# Substitutions in a minibinder against a HicB family antitoxin

The target was a HicB family antitoxin from a type II toxin-antitoxin system of Acidobacteriota, possibly a single domain of the protein. The site lay mostly on strands and loops, mixing exposed backbone, hydrophobic patches and charged side chains.

Target sequence: MKFEGRVWKERGTRHWLVEVPILDVMTQGSTKADAFRMIADAIEELVGRKGFKVSVYPRGDGSFTVGSDRESEWIALMLRRQREAHHLTLAEVARRLGQKSPNAYARYEQGRSRPTVAKLEELLKAIDPGLEPVLKIA

Starting binder, 65 residues: SILRNYRGPGYDERKEEVKEEIHEILESGASDEEKLERLKELKRENPEFGSLLRFYINRIKRRMQ

Folding the sequences together gives this model.
């Protein structure tokens, strides 16, 4: 699974700005290539696990995608970043899912359970009810 | 596979408008304290662009140290 990002030259500077909105992360670099390295490094730091690698796939139009081959941890990161960006606790998300305990939801953020596409949509809508996640097959 | 958030009609246009407002705030003659408060207000009004606005808020905060 990959997430979309944007990279652009900051108006009035020599800096390149780079973001992955679903991960709630943005940084800068001195060149476009440096910006790609900086966003990969920033995401790897958010995970904080030795040997976790982020790959960047440029598209040439100011867009790119990011991915990892550790998919359960990758999805777990995205769920955590979305929940934290919405200022929700684990208990609040579990309550929105109609769960009696935060434990079932928490397993997804721990990377201990890999959601199906249907489950992932349910989890994301619990965090952001206005969100309509779209899976695109590339 | 690529996971995409819903962007809605006019998302890209709204993002460019927010970038323009950020630019205007940053280039104003206002104090850093006033610029920071204006950026925080813009973030409250535009939560879908939170990472973009937090980036600039943090840049101002670092400059104020």
């Amino acid at each position: 699974m990959k997430f979309e990002g944007r990279v652009w030259k900051e108006r009035g500077t020599r800096h390149w700005l780079v973001e992955v909105p679903i991960l709630d992360v943005m940084t800068q670099g001195s060149t476009k290539a440096d910006a790609f390295r900086m966003i990969a490094d920033a995401i790897e730091e958010l995970v904080g696990r030795k040997g976790f690698k982020v790959s960047v796939y440029p598209r040439g139009d100011g867009s790119f995608t990011v991915g990892s081959d550790r998919e359960s941890e990758w999805i777990a990161l995205m769920l955590r970043r979305q929940r934290e960006a919405h200022h929700l606790t684990l208990a609040e998300v579990a309550r929105r899912l109609g769960q009696k305990s935060p434990n079932a939801y928490a397993r997804y953020e721990q990377g201990r359970s890999r959601p199906t596409v249907a489950k992932l949509e349910e989890l994301l809508k619990a965090i952001d009810p206005g969100l309509e996640p779209v899976l695109k097959i590339a | 596979s690529i996971l995409r958030n819903y962007r809605g009609p006019g998302y890209d246009e709204r993002k460019e408008e927010v970038k323009e407002e950020i630019h205007e705030i940053l280039e104003s003659g206002a104090s850093d304290e006033e610029k920071l408060e204006r950026l925080k207000e813009l973030k409250r009004e535009n939560p879908e662009f939170g990472s973009l606005l937090r980036f600039y808020i943090n840049r101002i905060k670092r400059r104020m140290q």

All structures and effects on binding were computed, not measured. The binder began with a short strand near its N-terminus paired to the target's backbone, while its first and third helices supplied further side-chain contacts. Each mutant was made from the parent, the best binder up to that point, and its substitutions were kept only if it improved on that parent.

## Mutant 1

Ile2 to Val with Arg59 to Lys amounted to a large predicted setback. Val2 kept the binder strand's backbone hydrogen bond to target Lys136 and still lay against target Thr65. On the third helix, Lys59 preserved the salt bridge to target Glu10 but lost the hydrogen bond to target Gln28. Arginine's broader head may have mattered, though such modest changes hardly explained the size of the drop.

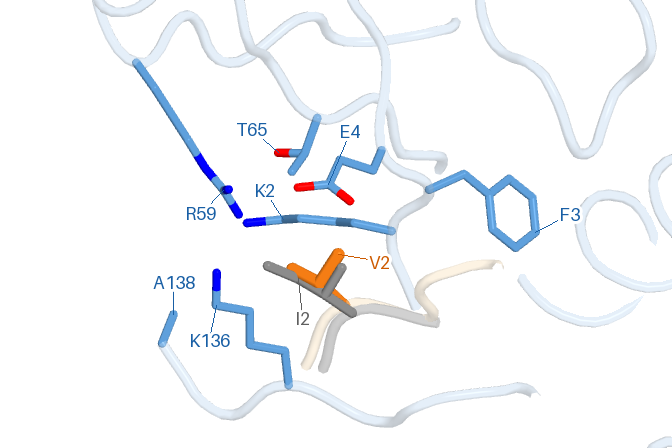
Ile2 to Val, with the old side chain gray, the new one orange, and target residues including Lys2, Thr65 and Lys136 blue. These views use one predicted model apiece and draw its polar contacts as dashes; the text goes by what most predictions agree on, which may be fewer bonds.

## Mutant 2

With Lys19 to Ile and Arg54 to Tyr, the binder was predicted to lose much of its affinity. In the parent, Lys19 on the first helix rested on target Trp8, and Arg54 on the third held target Asp24 by both carboxylate and backbone. Tyrosine could not supply that charge pairing, but the mutant had no reliable placement from which to judge the cause.

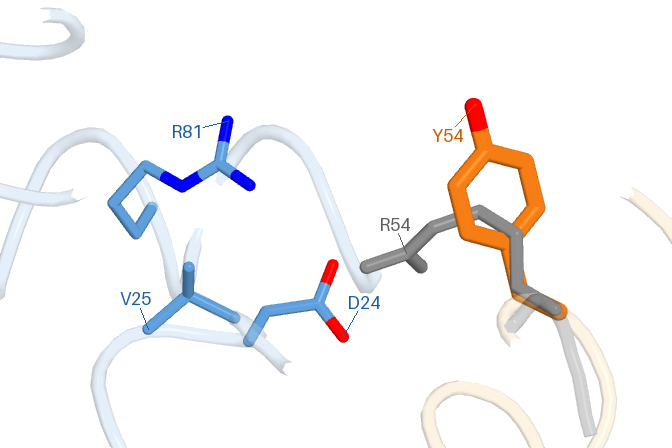
Arg54 to Tyr, overlaid on the parent's pose beside target Asp24, Val25 and Arg81.

## Mutant 3

After Leu3 to Ser and Phe55 to Tyr, modelled binding deteriorated sharply. The strand's Leu3 had nestled among target Met1, Phe3, Ile22 and Pro133; serine left this hydrophobic pocket, and neighboring binder residues lost contacts too. Tyr55 kept most of the original ring's packing and hydrogen-bonded to target Gln28, making position 3 the likelier cause.

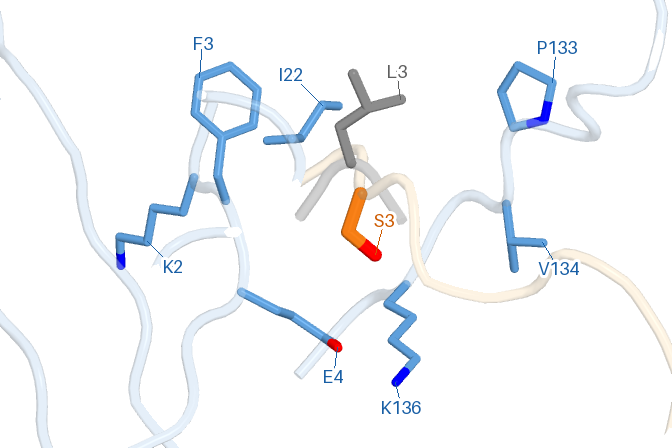
Leu3 to Ser among target Phe3, Glu4, Ile22 and Pro133.

## Mutant 4

The mutant carrying Leu52 to Ala and Tyr56 to Ile was expected to associate far less readily than the parent. On the third helix, Leu52 had covered target Trp8 and Met26, and Tyr56 had hydrogen-bonded to target Glu10. No dependable arrangement emerged, but the smaller side chains plausibly left this face underpacked.

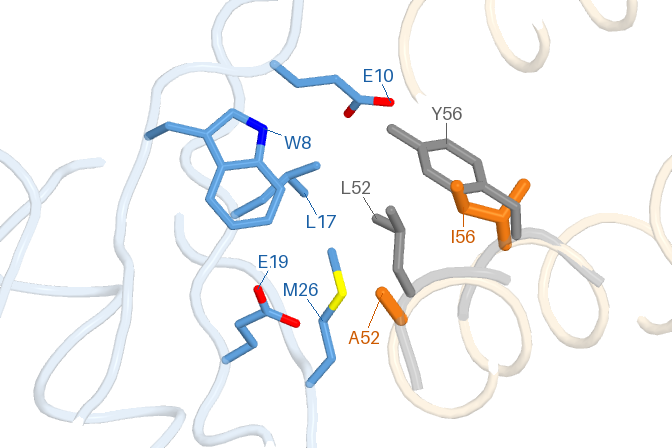
Leu52 to Ala and Tyr56 to Ile, superposed on the parent's pose near target Trp8, Glu10 and Met26.

## Mutant 5

With Leu3 to Trp and Lys19 to Ala, the design was predicted to bind much worse. Trp3 kept the backbone bond to target Lys2 but traded target Ile22 for Leu120. Ala19 made no lasting contact, and binder Leu52 also lost its hold on target Trp8. An oversized ring in the pocket or the uncovering of that Trp8 could have been responsible.

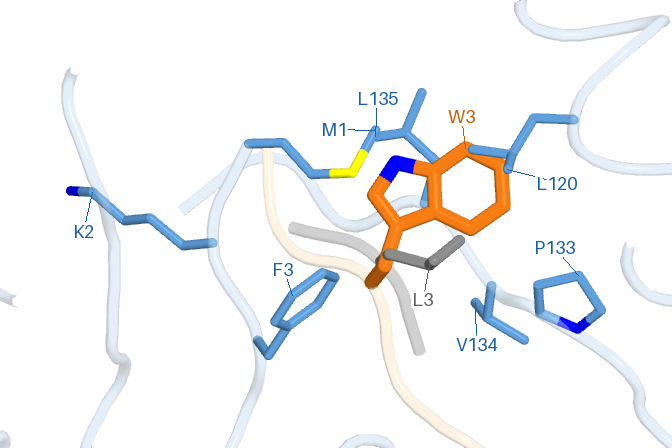
Leu3 to Trp beside target Met1, Phe3, Leu120 and Pro133.

## Mutant 6

Lys19 to His with Gly50 to Ala was a computed setback. Histidine still leaned on target Trp8, and alanine, like glycine, only grazed target Asp24. Binder Arg54, however, lost its hydrogen bond to the backbone of that aspartate, perhaps because the added methyl group one turn away nudged the helix.

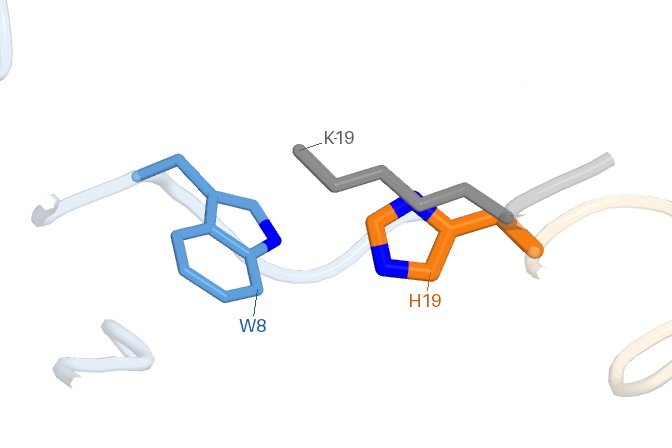
Lys19 to His next to target Trp8.

## Mutant 7

Glu20 to Leu and Phe55 to Thr were predicted to cost a great deal of affinity. Binder Glu20 had formed a salt bridge with target Arg11, while Phe55 had spread across target Leu17, Met26, Thr27 and Gln28. The mutant could not be placed with confidence; losing either the charge or the broad ring might have accounted for that.

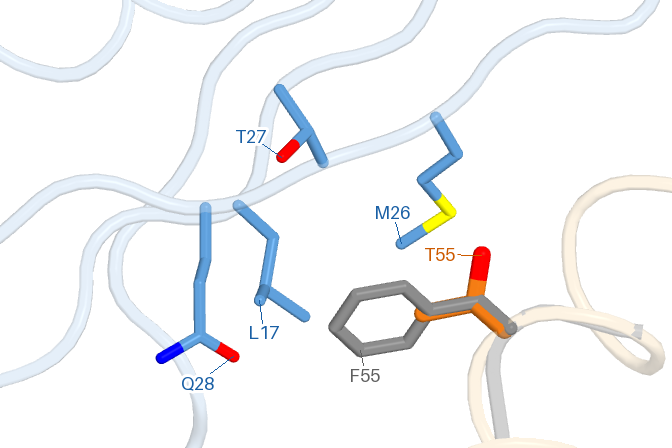
Phe55 to Thr, laid onto the parent's pose over target Leu17, Met26, Thr27 and Gln28.

## Mutant 8

With Ile2 to Asn and Arg54 to Tyr, computed binding fell far below the parent's. The resulting pose was uncertain. Asparagine put a polar group where isoleucine had met target Thr65, and tyrosine again removed the charge facing target Asp24. The resemblance to mutant 2 cast suspicion on Tyr54 without isolating it.

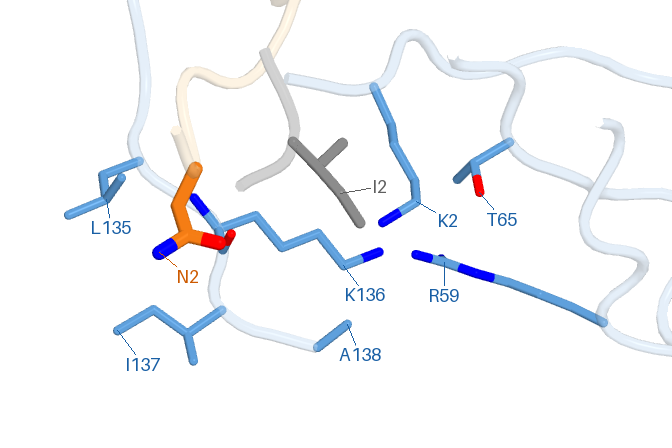
Ile2 to Asn near target Lys2, Thr65 and Lys136.

## Mutant 9

The Asp12 to Ser and Tyr56 to Trp mutant was expected to associate much less readily, and it found no convincing position. Binder Asp12 had only brushed target Arg6, whereas Tyr56 had both packed against and hydrogen-bonded to target Glu10. The bulkier indole may have fitted poorly there, though a contribution from Ser12 remained possible.

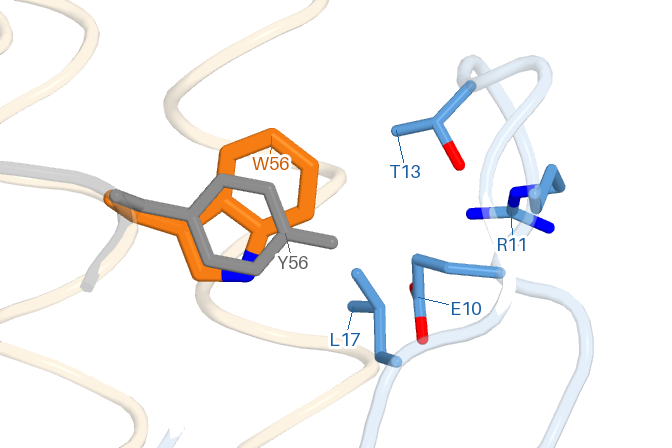
Tyr56 to Trp beside target Glu10, Arg11, Thr13 and Leu17.

## Mutant 10

With Lys15 to Tyr and Tyr56 to Phe, the design was predicted to bind better, and it became the parent. On the first helix, Tyr15 exchanged lysine's salt bridge to target Glu19 for a hydrogen bond and laid its ring against target Arg6 and Trp8. Binder Asp12 gained a salt bridge to that arginine, and Leu52 a backbone hydrogen bond to that glutamate.

Phe56 gave up the hydrogen bond to target Glu10 and made only light contact. Tyr15, offering both a flat packing surface and a polar tip, therefore seemed the likelier contributor, although neither substitution was tried alone.

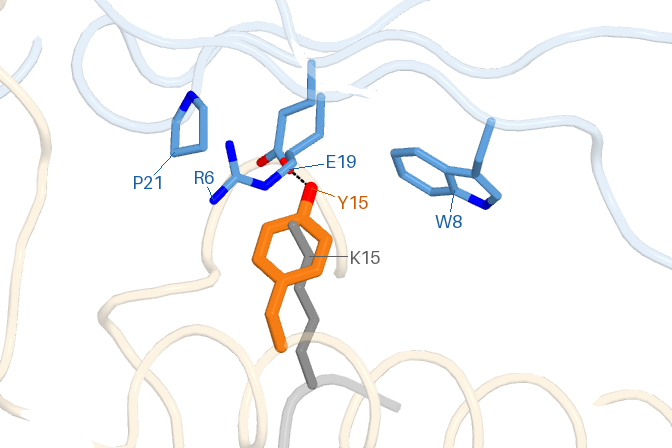
Lys15 to Tyr among target Arg6, Trp8, Glu19 and Pro21.

## Mutant 11

Tyr11 to Met with Arg54 to His came out as a large predicted setback. Binder Tyr11 had scarcely reached target Pro21, so little contact was lost there. His54, shorter than arginine and mostly uncharged, kept neither the salt bridge nor the hydrogen bond to target Asp24. This again suggested a need for a long, positive side chain.

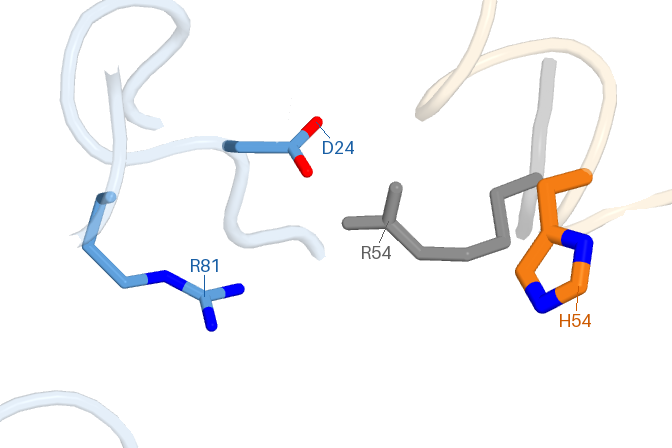
Arg54 to His near target Asp24 and Arg81.

## Mutant 12

Leu3 to Lys and Tyr15 to Glu brought a steep loss of predicted affinity, with no trustworthy pose. In the parent's arrangement, Lys3 would have carried a charge into the hydrophobic pocket, and Glu15 would have faced the like charge of target Glu19. Either could have been costly.

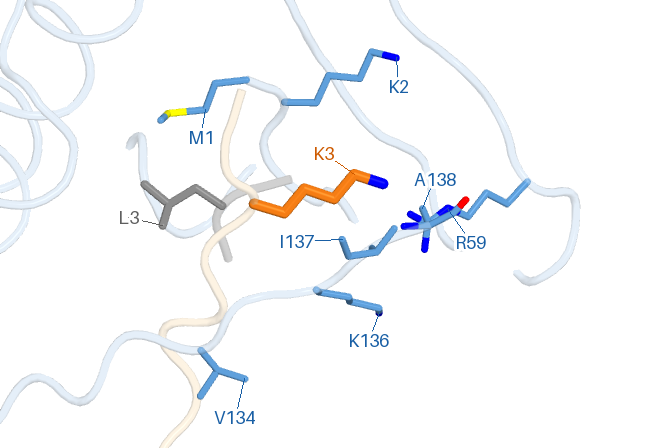
Leu3 to Lys with target Met1, Lys2, Val134 and Lys136.

## Mutant 13

After Leu3 to Phe and Tyr15 to Leu, modelled binding deteriorated. Phe3 retained leucine's contacts and added target Leu124 and Pro133. Leu15 still touched target Arg6 but lost target Trp8 and the hydrogen bond to Glu19, and binder Asp12 lost its salt bridge. These losses pointed mainly toward the missing tyrosine.

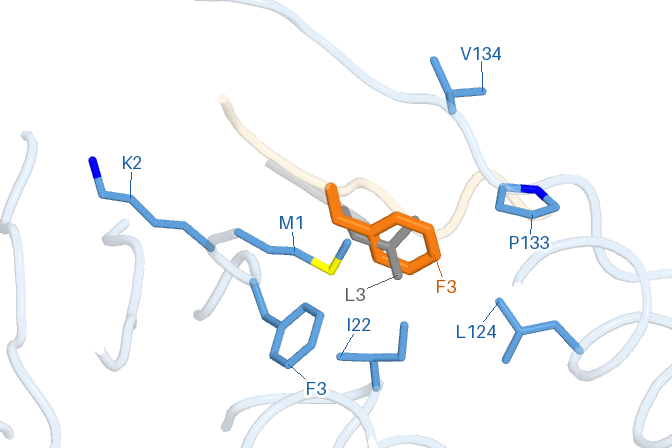
Leu3 to Phe among target Phe3, Ile22, Leu124 and Pro133.

## Mutant 14

The mutant with Ile2 to Asp and Arg59 to Leu was expected to associate far less readily than the parent. Its placement was unresolved. Aspartate, a poor strand former, may have weakened the pairing with target Lys136, while leucine could not replace binder Arg59's salt bridge to target Glu10.

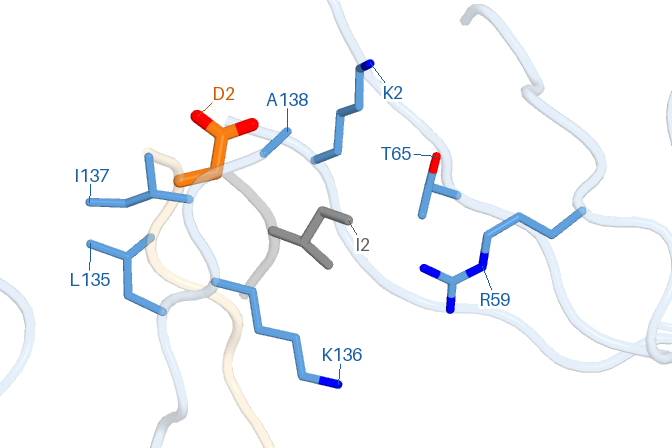
Ile2 to Asp, overlaid on the parent's pose near target Lys2, Thr65 and Lys136.

## Mutant 15

With Ser1 to Pro and Leu52 to Gln, the design was predicted to bind far worse, and no reliable complex emerged. Proline may have disturbed the backbone hydrogen bond between the binder's first residue and target Lys2. Glutamine would have set a polar amide against target Trp8 and Met26, a surface probably better suited to leucine.

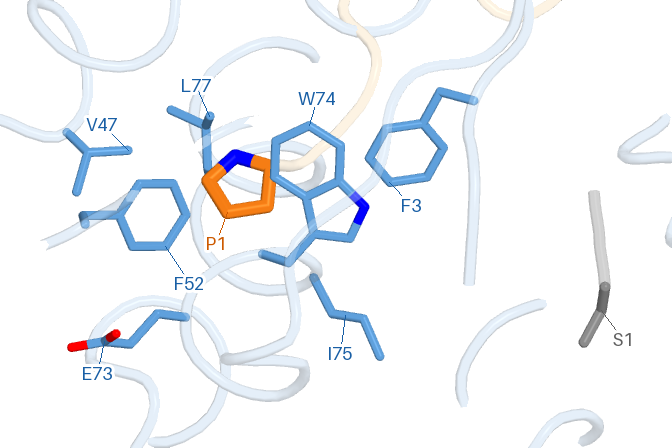
Ser1 to Pro, superposed on the parent's pose, with target residues including Phe3, Trp74 and Leu77.

## Mutant 16

Asp12 to Glu with Ser51 to Thr was a predicted improvement, and both substitutions passed into the new parent. Glu12 kept the salt bridge to target Arg6, despite lying near the like charge of target Glu4. Thr51, like serine, hydrogen-bonded to target Asp24 and sat against it and Val25, but no longer bonded to target Glu19.

Elsewhere, binder Leu3 gained a backbone bond to target Glu4, Asn5 met target Pro21, and Tyr15 settled against target Glu19. The benefit may have come from a subtle reseating of the binder, as the local contacts did not explain it.

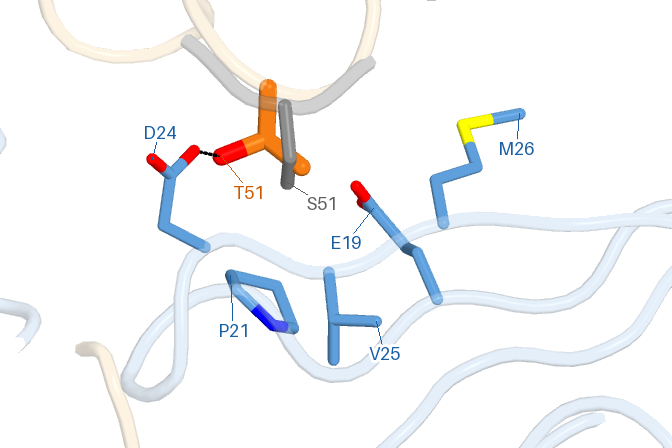
Ser51 to Thr beside target Glu19, Asp24 and Val25.

## Mutant 17

With Lys19 to Glu and His23 to Asp, the binder was predicted to lose much of its affinity, and its position became uncertain. Lys19 had lain on target Trp8, and His23 had packed against and hydrogen-bonded to target Arg11. Although an acid might seem suited to that arginine, carboxylates crowded around binder Glu20 may have destabilized the helix or packed poorly.

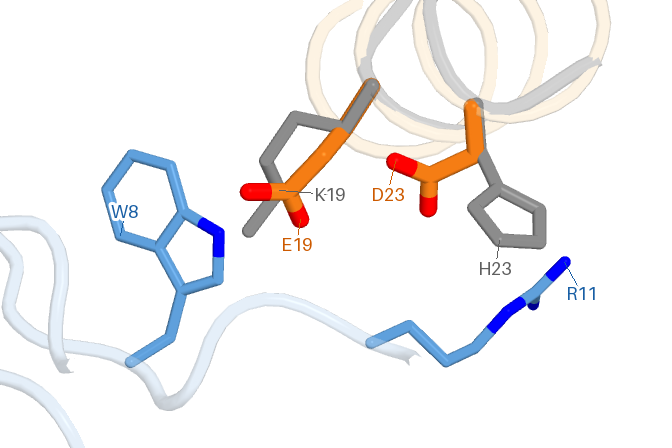
Lys19 to Glu and His23 to Asp, laid onto the parent's pose beside target Trp8 and Arg11.

## Mutant 18

After Leu3 to Ala and Glu12 to Thr, computed binding weakened relative to the parent. Alanine made no steady contact with the pocket, and binder Ser1 and Ile2 lost their backbone pairing, suggesting that leucine had anchored the strand. Thr12 also gave up the salt bridge to target Arg6, so both substitutions may have contributed.

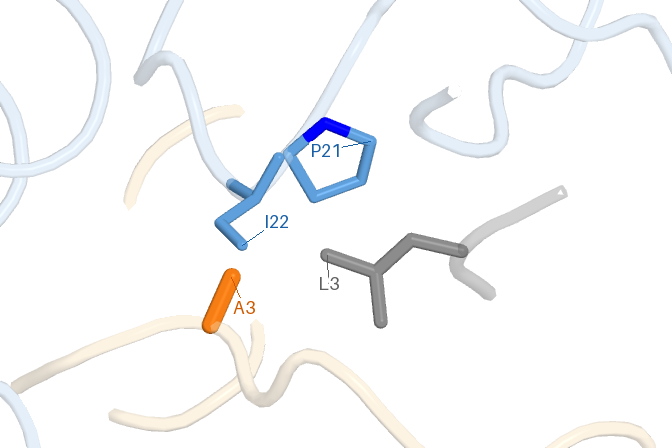
Leu3 to Ala near target Pro21 and Ile22, with the parent laid onto the new pose.

## Mutant 19

The Leu3 to Phe and His23 to Trp mutant was predicted to bind about as well as the parent, which was retained. Phe3 touched target Met1, Leu124 and Pro133 but lacked leucine's backbone bonds and some of its packing. Trp23 lay against target Arg11 without histidine's hydrogen bond. The larger rings may have offset these losses, though the contacts left that unsettled.

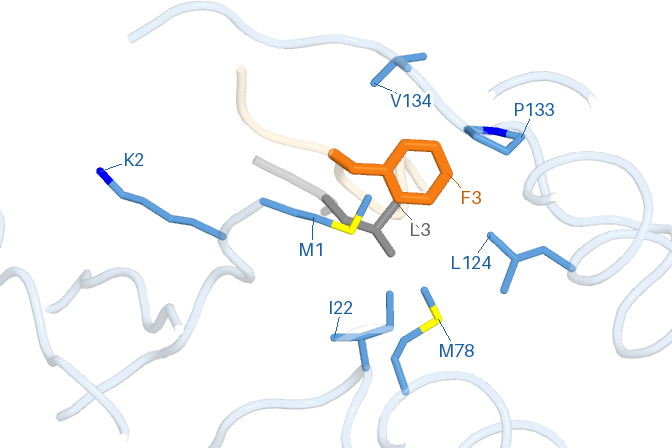
Leu3 to Phe with target Met1, Ile22, Leu124 and Pro133.

## The final design

The best design was mutant 16, which carried Asp12 to Glu, Lys15 to Tyr, Ser51 to Thr and Tyr56 to Phe. Its interface was confidently modelled, and its predicted binding was far better than that of the starting binder.

Final sequence: SILRNYRGPGYEERYEEVKEEIHEILESGASDEEKLERLKELKRENPEFGTLLRFFINRIKRRMQ

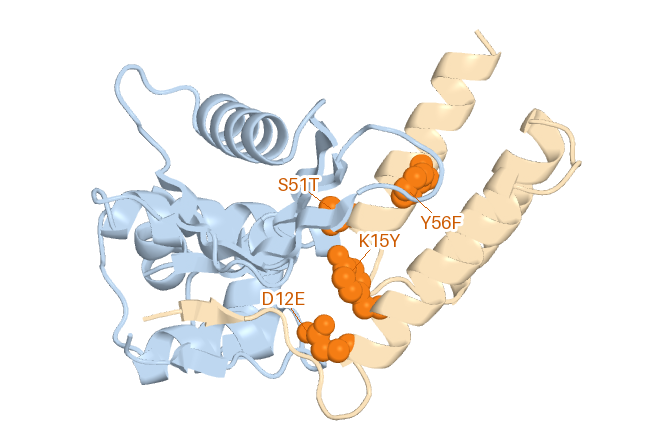
The final complex, with the target pale blue, the binder pale orange, and side chains that differ from the start as orange spheres.

## What the target wanted from a binder

Because substitutions came in pairs, the preferences at single positions remained inferences. The predictions favored a binder strand paired with the target's backbone near both of its termini, with isoleucine at position 2 and leucine filling the hydrophobic pocket from position 3. Phenylalanine appeared tolerable in that pocket, whereas mutants with alanine, serine, lysine or tryptophan there fared worse.

On the binder's first helix, they favored glutamate at 12 facing target Arg6, tyrosine at 15 packing on that arginine and bonding to target Glu19, and lysine at 19 across target Trp8. Glutamate at 20 and a ring at 23 suited target Arg11.

On the third helix, they favored threonine at 51 and a hydrophobic face of Leu52, Phe55 and Phe56 over target Trp8, Leu17 and Met26, flanked by arginines at 54 and 59 reaching target Asp24 and Glu10. The changes to avoid were replacing those arginines, shrinking that face or making it more polar, enlarging position 56 to tryptophan, and putting polar side chains at positions 2 and 3.